Researcher: How does a binder grip a site where greasy side chains lie among polar backbone groups and charges of both signs? The target is a DUF1840 domain-containing protein from Pseudomonadota, and the binder is a nanobody, numbered sequentially rather than by an antibody scheme.

Target sequence: MLYKFKSKAAADLIMLEPQGRQILEIIGKTPGSNGIVTAAQIPGAISALEAAVAASEAQPPAQEGKEAEDEDDQGNRAESVKLRQRAAPFIDMLRKSAAEQADVVWGV

Starting nanobody: EVQLVESGGGLVQPGRSLTLSCAASGFISSSDVVGWYRQAPGKQRELVAAIVFGDTDYADSVKGRFTISRDNAKNSIYLQMNSLRPEDTALYYCAAHDNRIGPDYWGQGTQVTVSS

Co-folded model of the target and the binder:
Amino acid sequence: MLYKFKSKAAADLIMLEPQGRQILEIIGKTPGSNGIVTAAQIPGAISALEAAVAASEAQPPAQEGKEAEDEDDQGNRAESVKLRQRAAPFIDMLRKSAAEQADVVWGV
Amino acid sequence: EVQLVESGGGLVQPGRSLTLSCAASGFISSSDVVGWYRQAPGKQRELVAAIVFGDTDYADSVKGRFTISRDNAKNSIYLQMNSLRPEDTALYYCAAHDNRIGPDYWGQGTQVTVSS
């Protein structure tokens, strides 16, 4: 399954269901087949996502699930940037939507 | 402009395996969702498997049997299909969903038929 997020202020954004679920949980929405982030909710959603990204980048991967399993013996920690990669396009959509007082919707 | 060409389809017996390949002839960003879709006669096209940044997801009907992978060096996407069943019979499409304002790209499809 894919999430397809829509806003009149931005191009559609497609995400894998696990990634979209993670994003929606961070911003305090219940993941589901449809929903909305209203323009009034956008500033809080952006703040929540940026805080989660900052926390992810400040933490060693030992407590963040399975990212450590992919580190090679040379000590690389490439997985710590994954949340930023997943969140960045959605934050961009939210910023564009806030600038035009547009909602972000999915499942429609 | 990106062109996608599927290959690897065919007629196989139930329980057998096939590997589908999708060769891309243009740049596909790691941020684009790439997936395999299938359409059986008289049914709507459905997503089978998708990959982005190395994250994957699968339709419930194929979990544990199908595996999507991507080879960035060869600009190719693969679908390994194991333990095939008659209900897997469909035209399989490779697709790329450009999240940067570009159009979606679709291949022509490759037929997979699972029958005795």
């Amino acid at each position: 399954m894919l999430y397809k997020f829509k806003s009149k202020a931005a191009a559609d954004l497609i995400m894998l269901e696990p990634q979209g679920r993670q994003i929606l949980e961070i911003i305090g929405k219940t993941p589901g087949s449809n929903g909305i982030v209203t323009a009034a909710q956008i500033p809080g959603a952006i703040s929540a996502l940026e805080a989660a990204v900052a926390a992810s980048e400040a933490q060693p991967p030992a407590q963040e699930g399975k990212e450590a399993e992919d580190e090679d013996d040379q000590g690389n920690r490439a997985e710590s940037v994954k949340l930023r990669q997943r969140a960045a396009p959605f934050i961009d959509m939210l910023r564009k939507s806030a600038a035009e007082q547009a909602d972000v919707v999915w499942g429609v | 402009e990106v062109q996608l060409v599927e290959s690897g389809g065919g007629l196989v017996q139930p329980g057998r395996s096939l590997t589908l390949s999708c060769a891309a002839s243009g740049f596909i960003s790691s941020s684009d969702v790439v997936g395999w879709y299938r359409q059986a006669p008289g049914k709507q096209r459905e997503l089978v498997a998708a990959i982005v940044f190395g994250d994957t997801d699968y339709a419930d009907s194929v979990k544990g049997r199908f595996t999507i992978s991507r080879d960035n060096a060869k600009n190719s996407i693969y679908l390994q299909m194991n333990s095939l069943r008659p209900e897997d019979t469909a035209l399989y499409y490779c697709a790329a969903h450009d999240n940067r304002i570009g159009p979606d790209y679709w291949g022509q499809g490759t037929q997979v038929t699972v029958s005795s």

Modeller: All the structures and binding effects here are inferred by computation, not observed. In the starting model, the binder's Val33 in CDR1 and His97 and Asn99 in CDR3 meet a target strand around Ile14, while framework Leu47 covers target Met1 and Leu2. In CDR2, Val52 rests on target Leu16, Phe53 on target Gln85 and Asp57 on target Pro18, and Asp55 pairs with target Arg86.

Researcher: What does Ile51Val in CDR2 do to the strength of the complex?

Modeller: Nothing notable is predicted. Ile51 only grazes target Leu16, and the mutant has no reliable pose from which to read new contacts. The starting design stays.

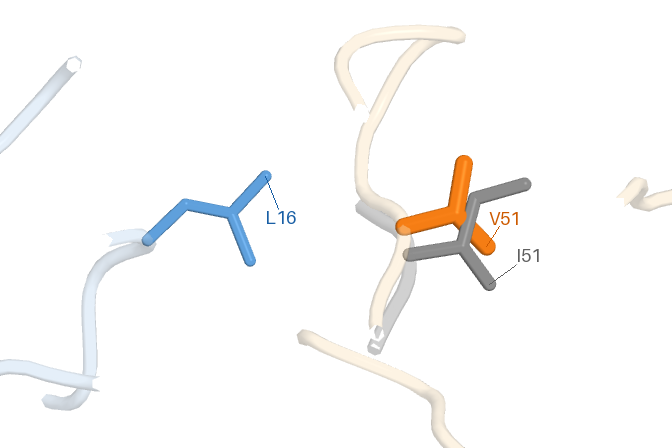
Ile51Val near target Leu16, with the old side chain in gray, the new one in orange and the target in blue. The close-ups each come from a single predicted structure, whose polar contacts are dashed; the text counts only contacts that most of the models share.

Researcher: True or false: the Val52Gln mutant binds less tightly than the starting design.

Modeller: False; it is predicted to bind far more tightly, and it becomes the best design so far. Valine simply rests against target Leu16. Glutamine keeps that contact and adds hydrogen bonds to the backbone of target Ile14 and Leu16, which a hydrocarbon side chain cannot make. In this setting they plausibly outweigh the lost hydrogen bond between binder Asp55 and target Gln19.

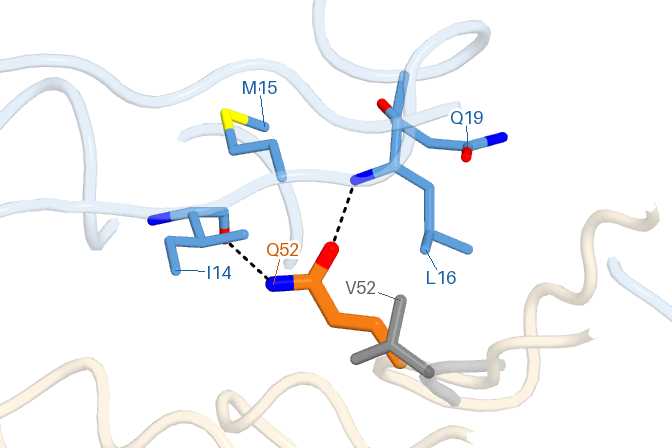
Val52Gln with target Ile14, Met15, Leu16 and Gln19.

Researcher: Would Phe53Asp bind better or worse than the best design so far?

Modeller: Worse, by prediction. The ring lies against target Gln85 and Arg86, and aspartate trades that packing for a salt bridge to Arg86. Binder Asn99 also loses its hydrogen bond to the target Ile14 backbone. A charge pair seems a poor substitute for a broad ring here, so Phe53 stays.

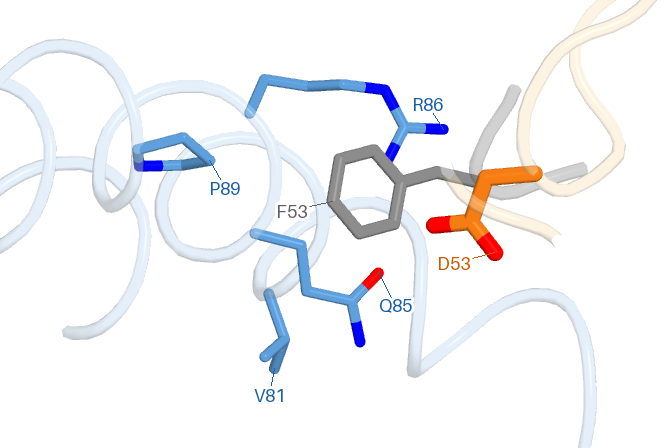
Phe53Asp with target Val81, Gln85, Arg86 and Pro89.

Researcher: Is Asp55Met likely to hurt the interaction?

Modeller: No, predicted binding stays about the same, and Asp55 is kept. Aspartate touches target Gln19 and forms a salt bridge with Arg86, whereas methionine only brushes those residues and Leu16. Elsewhere, binder His97 gains a hydrogen bond to the target Asp12 backbone, which may offset the loss.

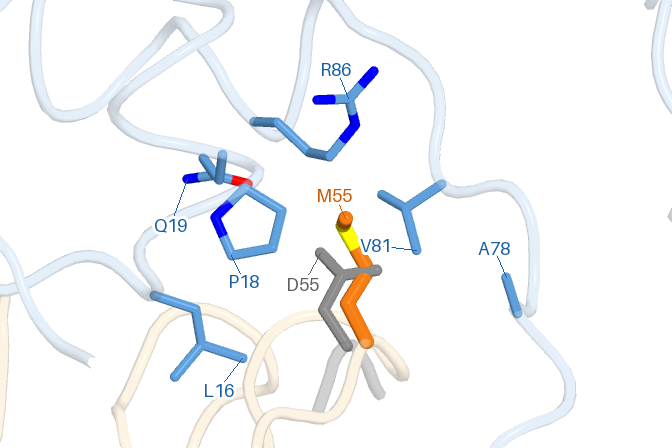
Asp55Met with target Leu16, Gln19, Arg86 and their neighbours.

Researcher: Is the Ala50Glu mutant a stronger binder than the best design so far?

Modeller: No, it is predicted to be far weaker and is dropped. Ala50, in CDR2, lightly touches target Met1 and Leu16. The mutant cannot be placed with confidence, so I can only infer that a carboxylate is costly to bury beside these nonpolar side chains.

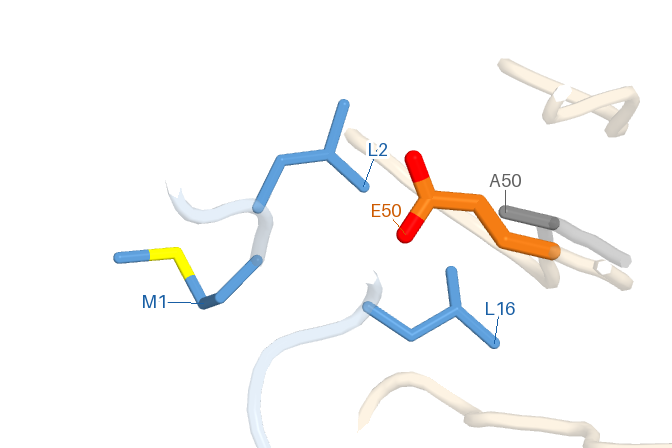
Ala50Glu with target Met1, Leu2 and Leu16.

Researcher: Rate Ile101Thr in CDR3: helps, hurts, or neutral?

Modeller: It helps predicted binding, and joins Gln52 in the best design so far. Both side chains only skim target Ala11, so the local contact does not explain the gain. The effect may be indirect: binder Asp55 gains a salt bridge to target Lys82, and binder His97 a hydrogen bond to the target Asp12 backbone.

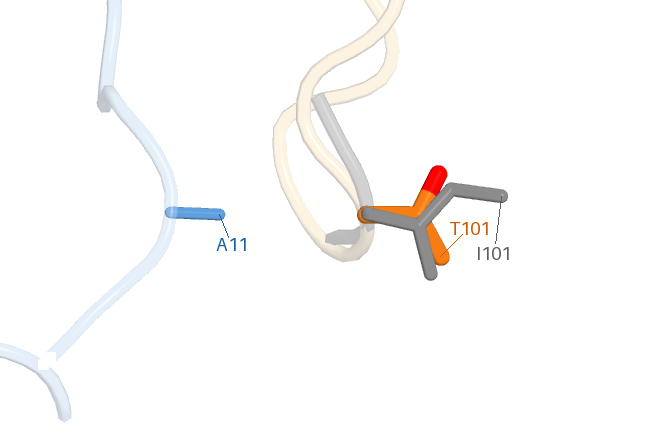
Ile101Thr beside target Ala11.

Researcher: What does Val33Tyr do to the strength of the complex?

Modeller: Nothing notable in the prediction, so Val33 stays. Valine sits on target Ile14, and tyrosine reaches Leu2 and Leu16 as well. Binder Phe53 and Asp55 pick up target Val81, but the salt bridge to target Lys82 goes. Covering more nonpolar surface brings no net benefit here.

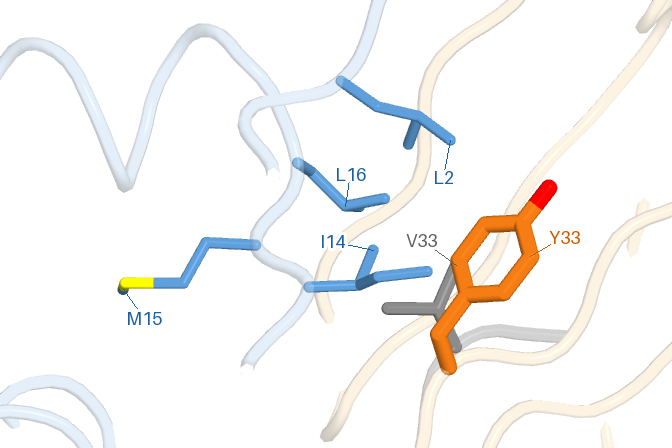
Val33Tyr with target Leu2, Ile14, Met15 and Leu16.

Researcher: True or false: Ala50Val binds less tightly than the best design so far.

Modeller: False; computed binding is roughly equal. Where alanine hardly reaches the target, valine nestles against its Leu2 and Leu16, while binder Asp57 loses contact with target Pro18. There seems to be room for a slightly larger nonpolar group, but no reward for it. Ala50 remains.

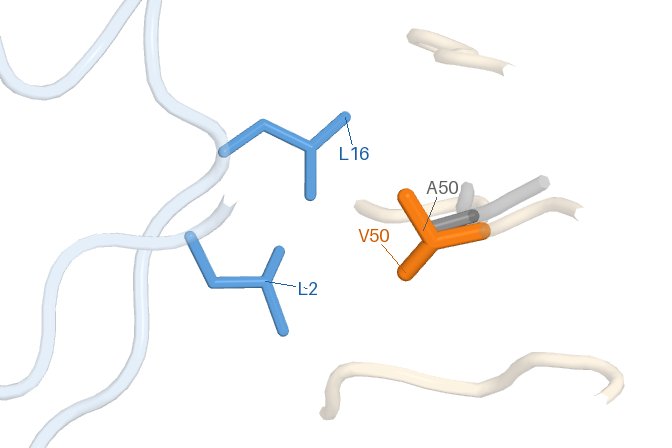
Ala50Val with target Leu2 and Leu16.

Researcher: Would the Asn99Thr mutant bind better or worse?

Modeller: Far worse, according to the prediction. Asn99 lies against target Leu13 and hydrogen-bonds to the Ile14 backbone. Threonine touches Ile14 without that bond, and binder His97 loses its bond to target Asp12. The shorter, branched side chain probably cannot reach the strand's backbone as the amide does, so Asn99 is retained.

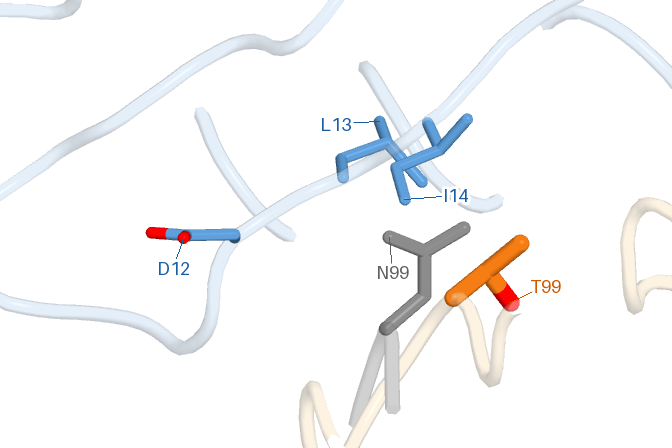
Asn99Thr with target Asp12, Leu13 and Ile14.

Researcher: Is Asp57Tyr likely to hurt the interaction?

Modeller: Yes, it is predicted to hurt badly and is not kept. Asp57 contacts target Met1 and Pro18, close to the like charge of Glu17. Tyrosine removes the binder's charge there, lies on target Met1 and Leu2, and hydrogen-bonds to the Met1 backbone. But the nanobody shifts, losing its salt bridge to target Lys82 and its hydrogen bond to target Asp12. The ring may fit only at the expense of the wider interface.

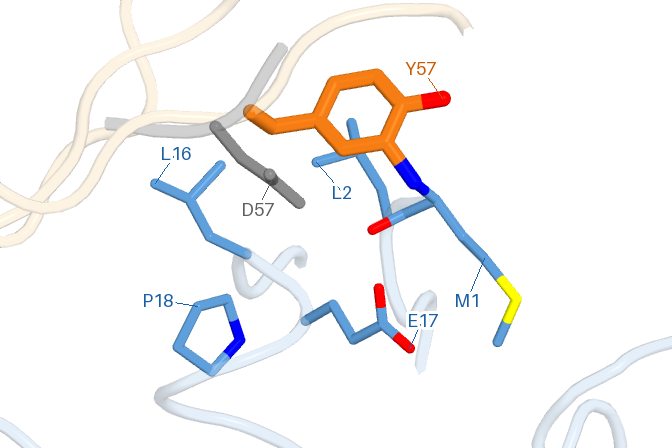
Asp57Tyr with target Met1, Leu2, Leu16, Glu17 and Pro18.

Researcher: Is Gln52Glu a stronger binder than the best design so far?

Modeller: No, it is modelled as far weaker, so Gln52 stays. Glutamine bonds to the backbone of target Ile14 and Leu16, while glutamate yields no trustworthy pose. The two have similar shapes, but glutamate is charged and cannot donate a hydrogen bond, which probably suits backbone carbonyls and a nonpolar neighbour poorly.

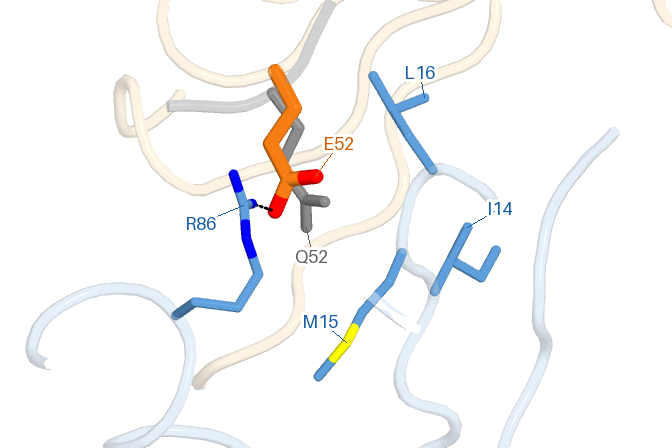
Gln52Glu with target Ile14, Met15, Leu16 and Arg86.

Researcher: Rate Asp55Ser: helps, hurts, or neutral?

Modeller: It hurts predicted binding greatly and is discarded. Aspartate's salt bridges to target Lys82 and Arg86 give way to faint contacts, the pose moves, and binder His97 and Asn99 lose their bonds to the target backbone. Since methionine is tolerated in an earlier design, lost charge alone is an unlikely explanation. Serine may offer neither the charge nor the bulk to steady this loop.

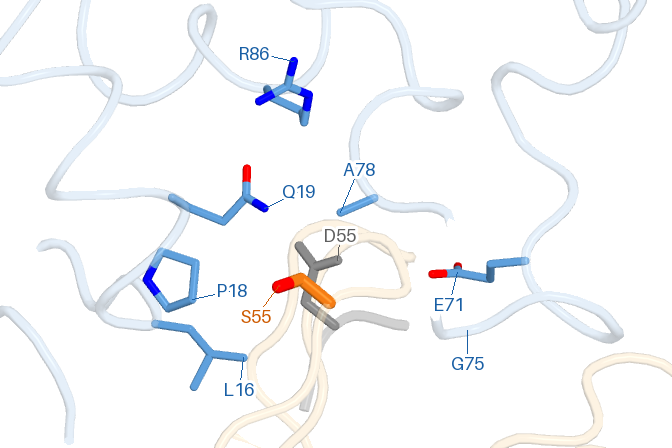
Asp55Ser with target Leu16, Pro18, Gln19, Ala78 and Arg86.

Researcher: What does Gln52Tyr do to the strength of the complex?

Modeller: It weakens it sharply in the prediction, and Gln52 is kept. Tyrosine leans on target Met15 and Leu16 but makes none of glutamine's backbone hydrogen bonds. Valine lacks them too, so the bulk of a rigid ring against the strand may be part of the cost.

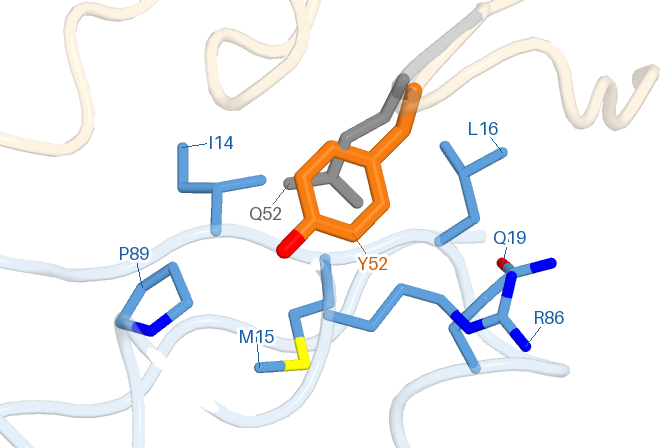
Gln52Tyr with target Ile14, Met15, Leu16 and nearby residues.

Researcher: True or false: Ile51Val, now made alongside Val52Gln + Ile101Thr, loosens binding.

Modeller: True, it is predicted to bind less tightly, so Ile51 stays. Either side chain only grazes target Leu16. Binder Val33 gains contact with that leucine, but binder His97 loses its bond to target Asp12. The starting design has no such bond to lose, which might explain why the same substitution is neutral there.

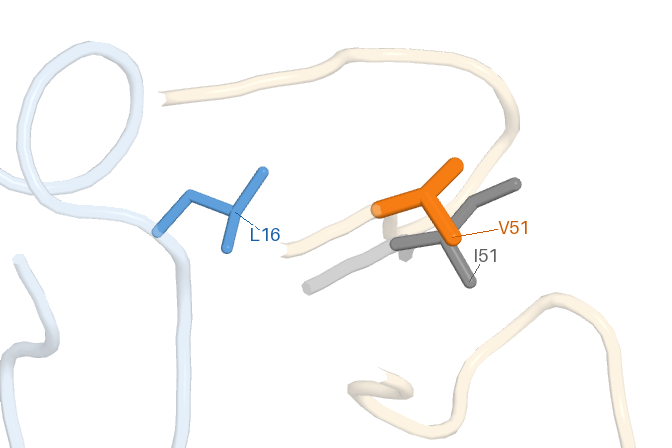
Ile51Val beside target Leu16.

Researcher: Would Tyr58Leu in CDR2 bind better or worse than the best design so far?

Modeller: Worse, as modelled, and it is not carried forward. Tyrosine and leucine each scarcely reach target Met1, so direct contact explains little. Binder Val33 gains contact with target Leu2, while the bond from binder His97 to target Asp12 again disappears, suggesting an indirect effect.

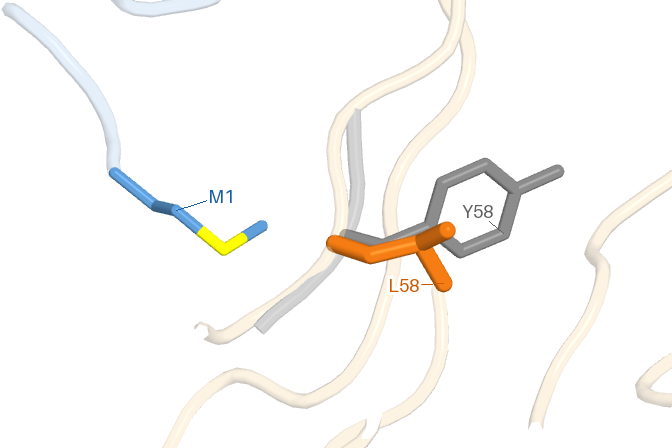
Tyr58Leu beside target Met1.

Researcher: Is the reversal Gln52Val likely to hurt the interaction?

Modeller: No, binding is expected to stay about the same, and Gln52 remains. Valine keeps the contact with target Leu16 and gives up the backbone bonds. Binder Phe53 and Asp55 gain packing on target Val81 while losing contacts with target Arg86 and Lys82, respectively, and binder Asp57 reaches target Leu16. That repacking may compensate, though it does not fully explain the contrast with the large earlier gain. Glutamine's advantage appears to depend on the rest of the design, which now includes Thr101.

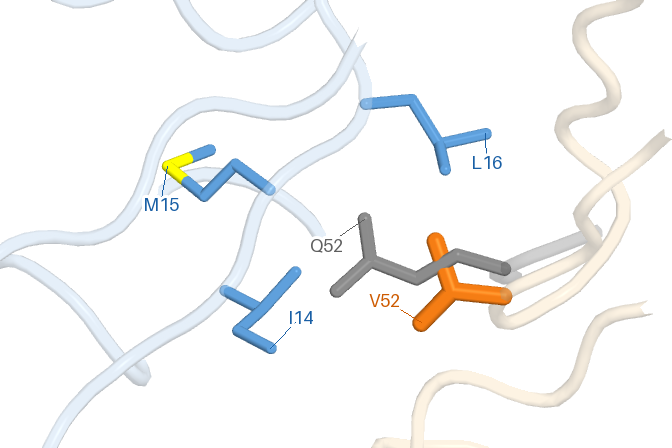
Gln52Val with target Ile14, Met15 and Leu16.

Researcher: Is the Asp57Gln mutant a stronger binder than the best design so far?

Modeller: Yes, it is predicted to be stronger and is carried forward. Aspartate holds a negative charge near target Glu17. Neutral glutamine instead lies against Glu17 and hydrogen-bonds to its backbone and that of target Met1. Tyrosine also removes the charge, so the gain probably comes from easing repulsion with a slim, flexible amide that leaves the pose intact.

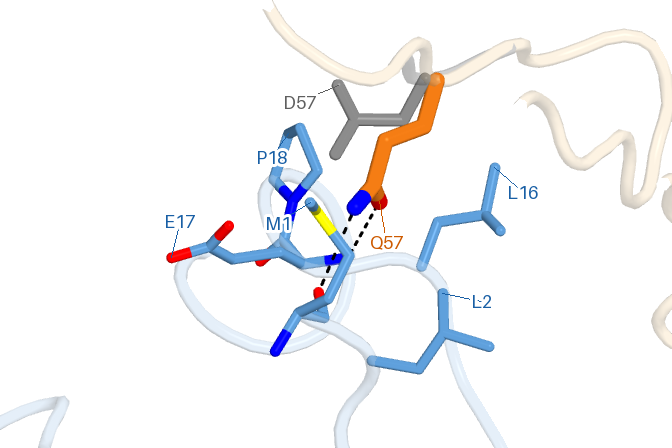
Asp57Gln with target Met1, Leu2, Leu16, Glu17 and Pro18.

Researcher: Rate Ala50Trp: helps, hurts, or neutral?

Modeller: It hurts severely in the prediction, so Ala50 stays. Alanine lightly touches target Leu2 and Leu16, whereas tryptophan presses on Leu2 alone. The contacts do not account for so large a loss, but with valine tolerated, a reasonable inference is that the indole is too big for the space.

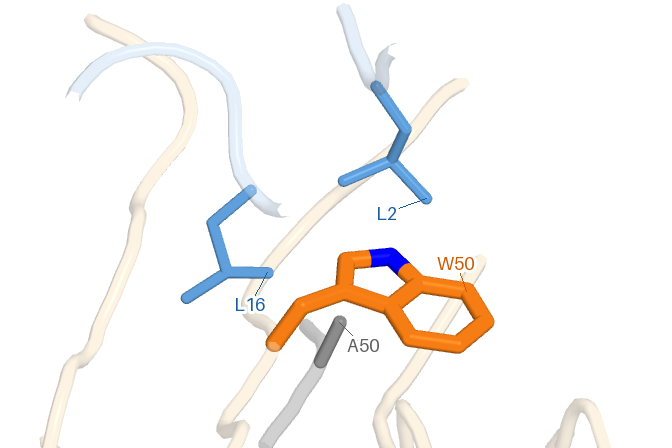
Ala50Trp with target Leu2 and Leu16.

Researcher: Which design is best overall?

Modeller: Val52Gln + Asp57Gln + Ile101Thr. It is predicted to bind far better than the starting nanobody, and its interface is modelled with confidence.

Final sequence: EVQLVESGGGLVQPGRSLTLSCAASGFISSSDVVGWYRQAPGKQRELVAAIQFGDTQYADSVKGRFTISRDNAKNSIYLQMNSLRPEDTALYYCAAHDNRTGPDYWGQGTQVTVSS

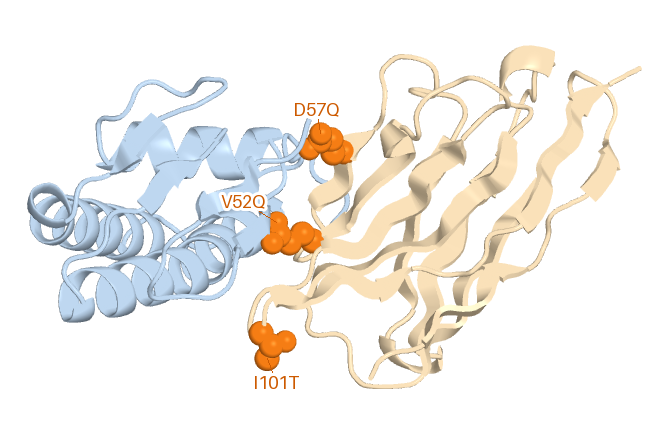
The whole final complex, with the target in pale blue, the binder in pale orange and the side chains that differ from the start as orange spheres.

Researcher: What does this target want from a binder?

Modeller: The predictions favor neutral polar side chains that reach the target's backbone. Binder Asn99 bonds to target Ile14, Gln52 to target Ile14 and Leu16, Gln57 to target Met1 and Glu17, and His97 to target Asp12. The preference at binder position 52 is conditional, since valine does about as well in a design with Thr101, itself favored over isoleucine despite little direct contact.

Around those bonds, the models favor nonpolar packing: binder Val33 on target Ile14, Leu47 on target Leu2, and the Phe53 ring across target Gln85, Arg86 and Pro89. Binder position 55 suits aspartate paired with target Arg86, though methionine is tolerated, and position 50 suits something small and nonpolar. Binder Ile51 and Tyr58 are best retained even though they hardly meet the target.

In the binder, the predictions argue against acidic side chains at 50, 52, 53 and 57, large aromatics at 50, 52 and 57, serine at 55 and threonine at 99. They favor a new contact that leaves the rest of the interface in place over one that displaces it.